The target was an acyl carrier protein from Gammaproteobacteria, a member of the family that carries growing acyl chains between enzymes. Its site was a largely helical surface where acidic side chains lay beside exposed hydrophobic ones.

Target sequence: MNSYEQSYQQTLQQLKEKLIELFELEEAELVADARLYQDLDIDSIDTVDLMVELKKHIGKDLSPKLFKDARTIDDVVKIIVEI

Starting design, a 94-residue minibinder: SNPEVEKERKEMLAIILGLIKLLIPLIKKLIEEGGGADDGEEVKEIIRELKELIEKFARTVEDPSNFKEDADRMKLMAVAIKRKIRAVEKKRAQ

Here is the predicted structure of the unmutated complex.
Amino acid sequence: MNSYEQSYQQTLQQLKEKLIELFELEEAELVADARLYQDLDIDSIDTVDLMVELKKHIGKDLSPKLFKDARTIDDVVKIIVEI
Amino acid sequence: SNPEVEKERKEMLAIILGLIKLLIPLIKKLIEEGGGADDGEEVKEIIRELKELIEKFARTVEDPSNFKEDADRMKLMAVAIKRKIRAVEKKRAQ
Repeated sequence: MNSYEQSYQQTLQQLKEKLIELFELEEAELVADARLYQDLDIDSIDTVDLMVELKKHIGKDLSPKLFKDARTIDDVVKIIVEI
Repeated sequence: SNPEVEKERKEMLAIILGLIKLLIPLIKKLIEEGGGADDGEEVKEIIRELKELIEKFARTVEDPSNFKEDADRMKLMAVAIKRKIRAVEKKRAQ
């Protein structure tokens, strides 16, 4: 597994753990193509909540503006990895 | 005033106003569906916090001297309000 895939998988796991913790989602729901709003009921307020809490764990600058156009779990992970 | 700073402030205010607009129908639902539920104090607290958020929004528009700090605070206020709404909804669903 290359460096990008390792970063992607680590970030995906960290994101899934926070989604479960904050929103009581089931791991089975947290597939890469799951849509934040339509599939997981995560709105813009929830995205602010998630990024604030995830920043504590990851330490990158997770300004909610960076995720304005993110629609799926995969979108979020890709944005974080590329910061 | 710097035009780029003013553009960024307007964009952030629009974001925060959008968060406020998301909260309103959620709170209305709590009020309308709350007959018989034993959570009136929690709902009153949620309403008070929304009023405080709206007041802070208005004050920040009028006086942007601490804009970044005030904007960050308002986003966290919206998060806190939504967490409380979810807690009430969870209790009602039990």

All structures and binding effects described here were computed, and none is an experimental result.

The binder's first helix laid Leu19, Leu22 and Leu23 against target Ile45, while its third offered hydrophobic and basic side chains. This design was the initial reference, and each candidate was made from, and compared with, the reference of the moment.

The first candidate combined Glu52→Ser, Lys82→His and Arg83→Lys. Glu52 had no lasting target contact, Lys82 formed salt bridges with target Asp43 and Asp46, and Arg83 with target Asp49 and Glu53. The candidate was far less likely to bind, by the model, and could not be placed reliably. Losing charge at 82 and reach at 83 may both have contributed.

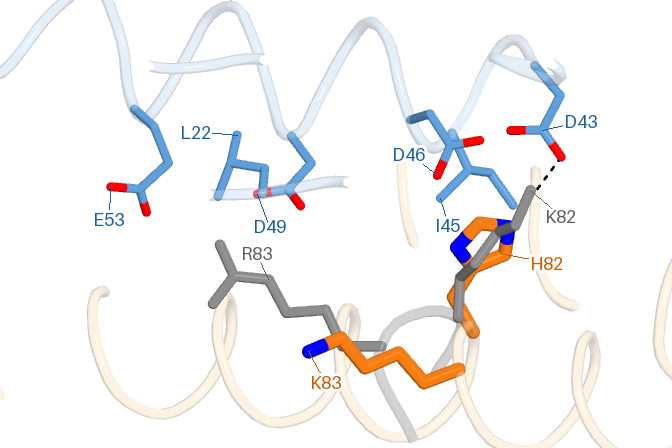
Lys82→His and Arg83→Lys near target Asp43, Asp46, Asp49 and Glu53, with old side chains gray, new ones orange and target residues blue. The close-ups each come from a single predicted structure, whose polar contacts are dashed; some don't hold up in repeat predictions, and the text doesn't count them.

Next came Ile15→Glu, at a position without a steady partner, and Lys90→Arg, where lysine paired with target Glu24. This candidate came out ahead in the prediction and became the reference. Glu15 made no lasting contact, while Arg90 kept the salt bridge and also packed against Glu24. That packing may have helped, but neither substitution was tested alone.

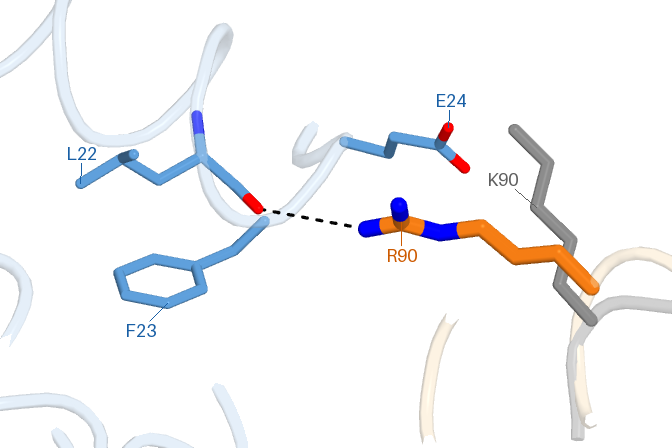
Lys90→Arg beside target Leu22, Phe23 and Glu24.

Leu23→Trp and Lys82→Ala replaced two residues resting on target Ile45, the lysine also bridging target Asp43 and Asp46. The pair was predicted to weaken binding greatly, and no dependable arrangement emerged. Alanine cannot form salt bridges, and tryptophan may have crowded Ile45.

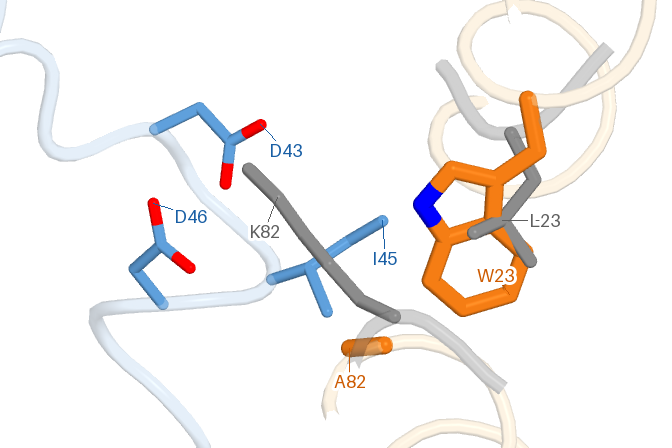
Lys82→Ala and Leu23→Trp, overlaid on the earlier pose, near target Asp43, Ile45 and Asp46.

Glu15→Phe changed a residue with no steady contact, and Leu22→Arg one that packed against target Asp43 and Ile45. Together they were predicted to strengthen binding, and both were carried forward. Phe15 lay against target Val48 and Pro64, and binder Leu19 also reached Val48. Arg22 preserved the leucine's packing while adding a salt bridge to Asp43. Both plausibly helped, the ring by covering nonpolar surface and the arginine by pairing a greasy stem with a charged tip.

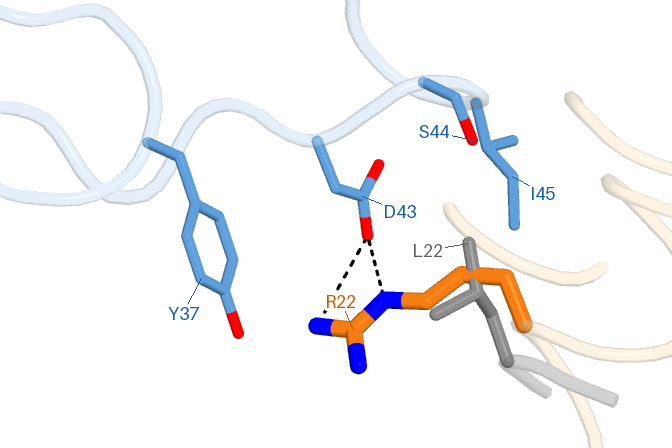
Leu22→Arg near target Tyr37, Asp43, Ser44 and Ile45.

Leu19→Glu altered a side chain nestled against target Ser44, Ile45 and Val48. The candidate fell far behind in the prediction. The binder shifted and Glu19 found no stable partner, probably because a carboxylate is costly to bury on a hydrophobic patch ringed by acids.

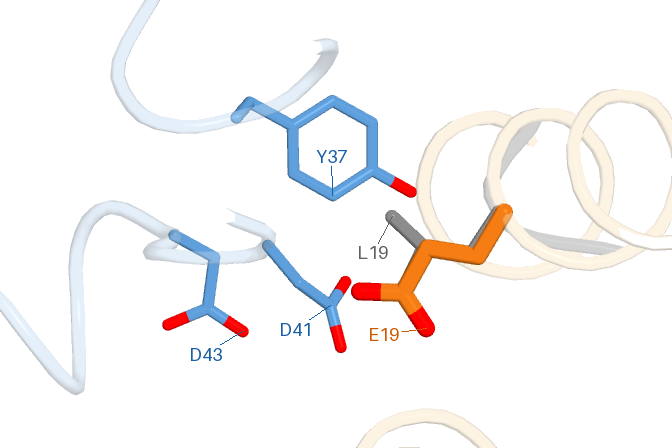
Leu19→Glu, with the old binder overlaid on the new pose, and target Tyr37, Asp41 and Asp43.

Arg22→Asp was paired with Leu23→Ile. Both original residues touched target Ile45, and the arginine bridged to target Asp43. By the model, binding became much less likely. Ile23 still met Ile45, but Asp22 only grazed Ile45 and neighbouring Ser44. An acid replacing the partner of Asp43 was the likelier cause.

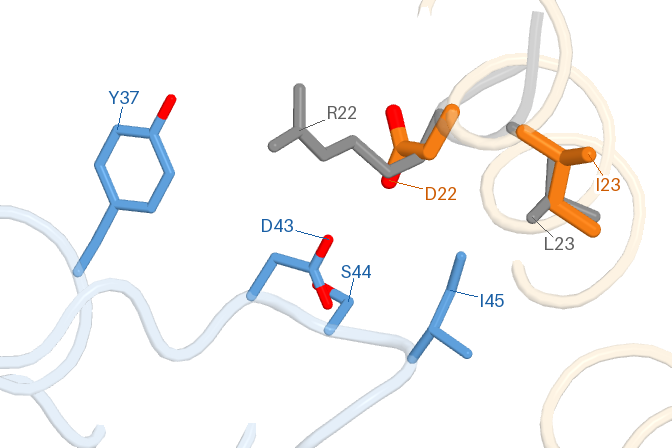
Arg22→Asp and Leu23→Ile near target Asp43, Ser44 and Ile45.

Ala78→Ser added a hydroxyl to a residue that just brushed target Ile45. It was predicted to weaken binding sharply, leaving the binder's placement uncertain. So faint a contact does not explain the loss, though a polar group may have been unwelcome there.

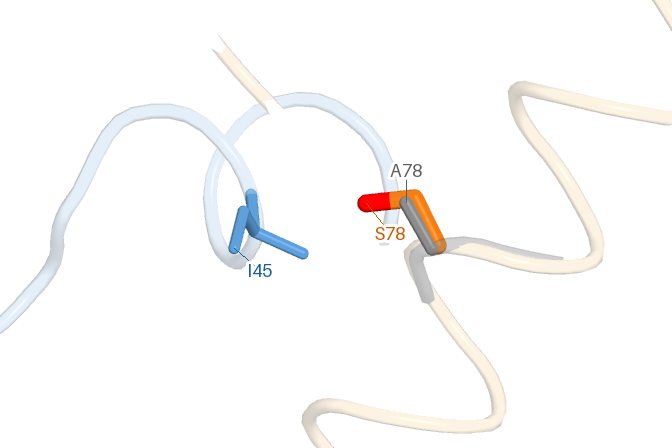
Ala78→Ser, overlaid on the earlier pose, beside target Ile45.

Ala78→Ile enlarged the same residue, accompanied by Glu11→Met, which replaced a salt-bridge partner of target Lys65. This candidate came out far behind in the prediction, with no trustworthy pose. Crowding at 78, the missing charge at 11, or both could have been responsible.

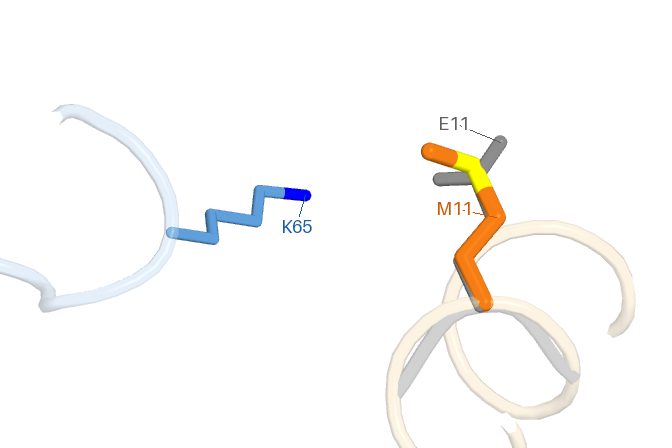
Glu11→Met, overlaid on the earlier pose, beside target Lys65.

Arg83→Phe put a ring in place of the partner of target Asp49 and Glu53. The model rated it less likely to bind. Phe83 made no lasting contact, and although binder Lys82 gained packing against target Asp46, binder Leu76 lost target Val52 and binder Arg90 lost target Glu24. The acidic pair apparently needed a positive charge opposite it.

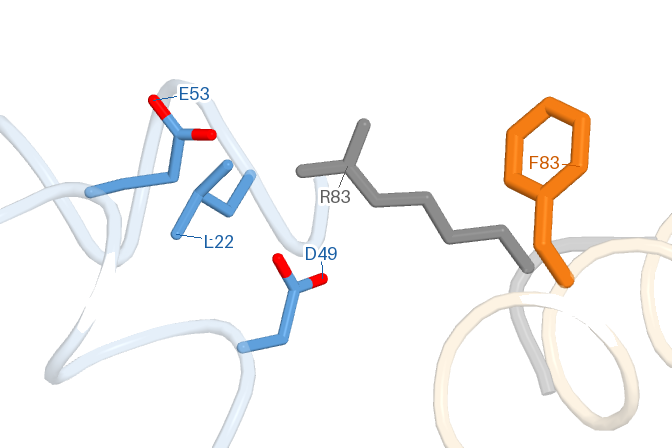
Arg83→Phe near target Leu22, Asp49 and Glu53.

Another candidate joined Phe15→Leu, Leu26→Ile and Lys82→Arg. Phe15 had covered target Val48 and Pro64, Leu26 had skimmed target Asp43, and Lys82 had bridged target Asp43 and Asp46. Predicted binding weakened greatly. Arg82 kept those bridges, but Leu15 moved to target Ile45, Ile26 had no steady contact, and binder Leu19 lost target Ser44 and Val48. Binder Arg22 gained a bridge to target Asp41, which binder Glu89 also approached, like charge against like. Disturbed packing along the first helix may have outweighed the bridges.

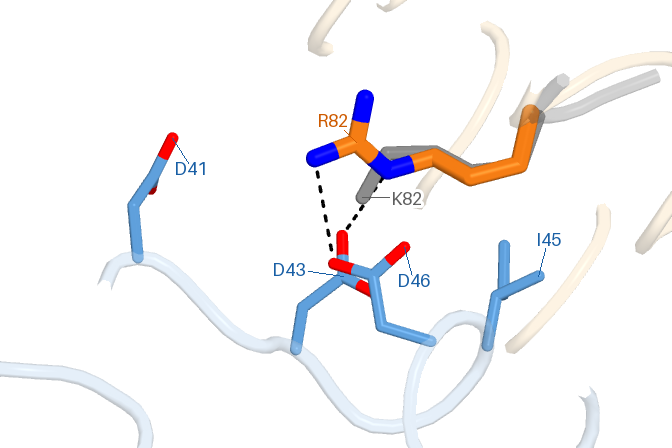
Lys82→Arg among target Asp41, Asp43, Ile45 and Asp46.

Lys75→Leu replaced a residue in only glancing contact with target Val48. The candidate was more likely to bind, by the model, and became the reference. Leu75 packed against target Pro64, binder Met12 reached target Lys65, and binder Phe15 extended to target Lys65 and Lys68. A nonpolar side chain probably let this edge of the interface settle closer.

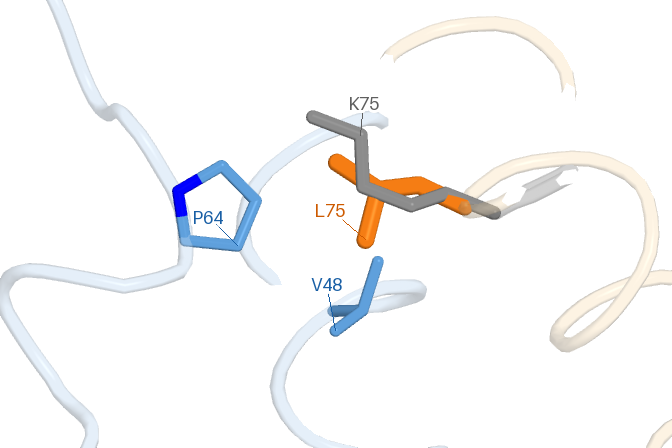
Lys75→Leu beside target Val48 and Pro64.

Arg48→Glu and Leu50→Phe changed two residues of the binder's second helix, neither in steady contact with the target. Predicted binding was essentially unchanged, and the reference stood. The new side chains also stayed clear of the target, which probably explained the indifference.

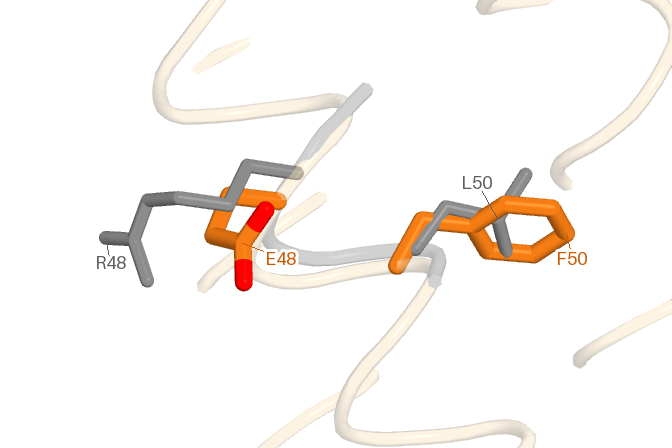
Arg48→Glu and Leu50→Phe, with no target residue near enough to be drawn.

Arg22→Lys and Arg86→Lys both conserved charge. Arg22 had engaged target Asp43 and Ile45, while Arg86 had packed on target Phe23, hydrogen-bonded to the backbone of target Asp41 and bridged to target Asp46. The pair came out behind in the prediction. Lys22 touched only target Ser44, Lys86 kept only the Asp46 bridge, and binder Leu19 lost target Val48. Charge alone seemingly could not replace arginine's broad, hydrogen-bonding head at one or both positions.

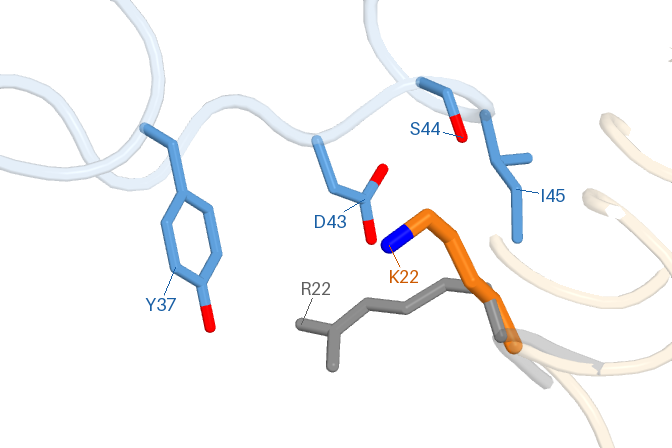
Arg22→Lys near target Tyr37, Asp43, Ser44 and Ile45.

Leu19→Arg and Val79→Leu altered residues that both lay against target Val48, with Leu19 also on target Ser44 and Ile45, and Val79 on target Asp49. Binding was far less likely, by the model, and no reliable complex formed. As with glutamate, a charge at 19 was probably hard to bury, and the larger Leu79 may have added strain.

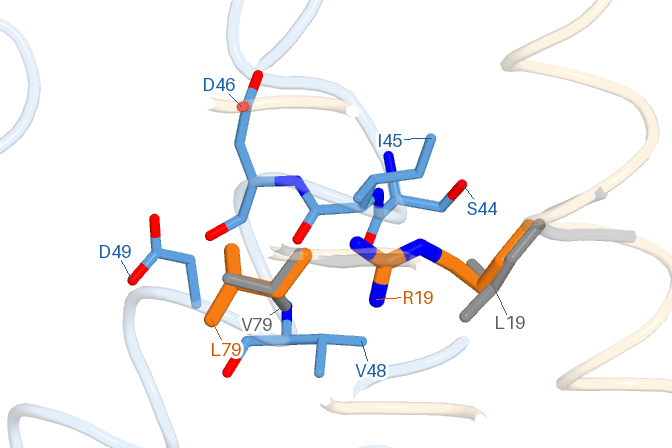
Leu19→Arg and Val79→Leu, overlaid on the earlier pose, near target Ser44, Ile45, Val48 and Asp49.

Gly18→Pro and Glu41→Asp, at binder positions with no lasting target contact, came with Arg90→Lys, which restored the original partner of target Glu24. The combination was predicted to strengthen binding and became the reference. Lys90 kept the salt bridge, Pro18 and binder Asp41 gained no steady partners, and binder Leu19 lost target Val48. These contacts did not account for the gain.

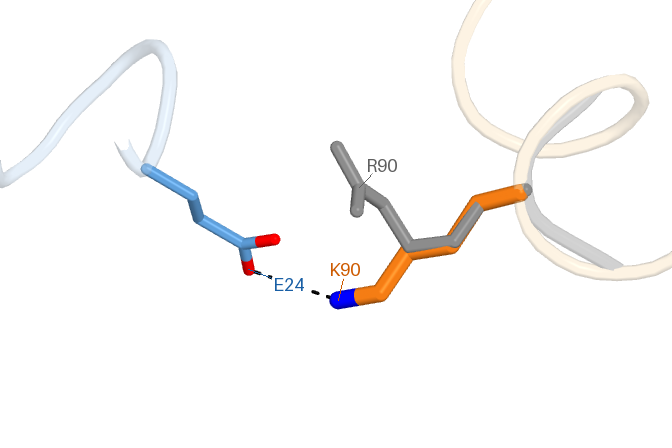
Arg90→Lys beside target Glu24.

Met12→Lys changed a residue lightly touching target Lys65, and Arg83→His the partner of target Asp49 and Glu53. The candidate came out behind in the prediction. Lys12 had no stable contact, His83 offered only a hydrogen bond to Asp49, and binder Lys82 lost its packing against target Asp46. As with phenylalanine, the missing salt bridges at 83 were a likely cause.

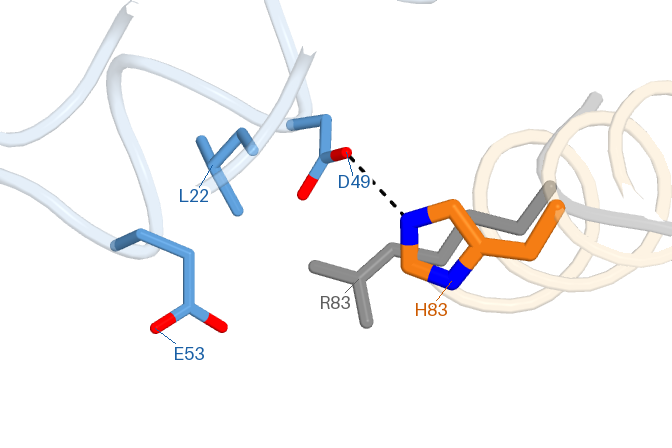
Arg83→His near target Leu22, Asp49 and Glu53.

The best design was therefore the reference carrying Ile15→Phe, Gly18→Pro, Leu22→Arg, Glu41→Asp and Lys75→Leu relative to the start. It was far more likely to bind than the starting design, by the model, and its interface was predicted with confidence.

Final sequence: SNPEVEKERKEMLAFILPLIKRLIPLIKKLIEEGGGADDGDEVKEIIRELKELIEKFARTVEDPSNFKEDADRMLLMAVAIKRKIRAVEKKRAQ

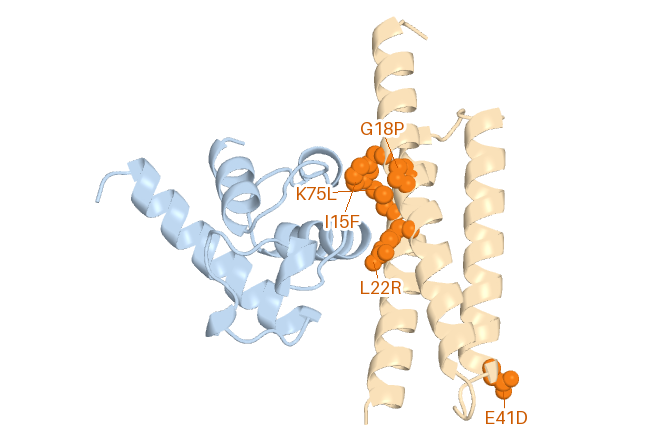
The whole final complex, with the target pale blue, the binder pale orange and side chains differing from the start as orange spheres.

The predictions favored a hydrophobic centre, with binder Phe15, Leu19, Leu23, Leu75, Leu76 and Val79 covering target Ile45, Val48, Val52 and Pro64, and a small alanine at 78. Around it they favored long, basic binder side chains facing the target's acids: Arg22 and Lys82 at Asp43, Lys82 and Arg86 at Asp46, Arg83 at Asp49 and Glu53, and lysine or arginine at 90 opposite Glu24. Binder Glu11 supplied the opposite charge for target Lys65.

They disfavored an acid at binder position 19, serine at 78 and phenylalanine at 83, each tested alone. Combined substitutions suggested also avoiding arginine at 19, an acid at 22, loss of charge at 82, and lysine in place of the arginines at 22 and 86.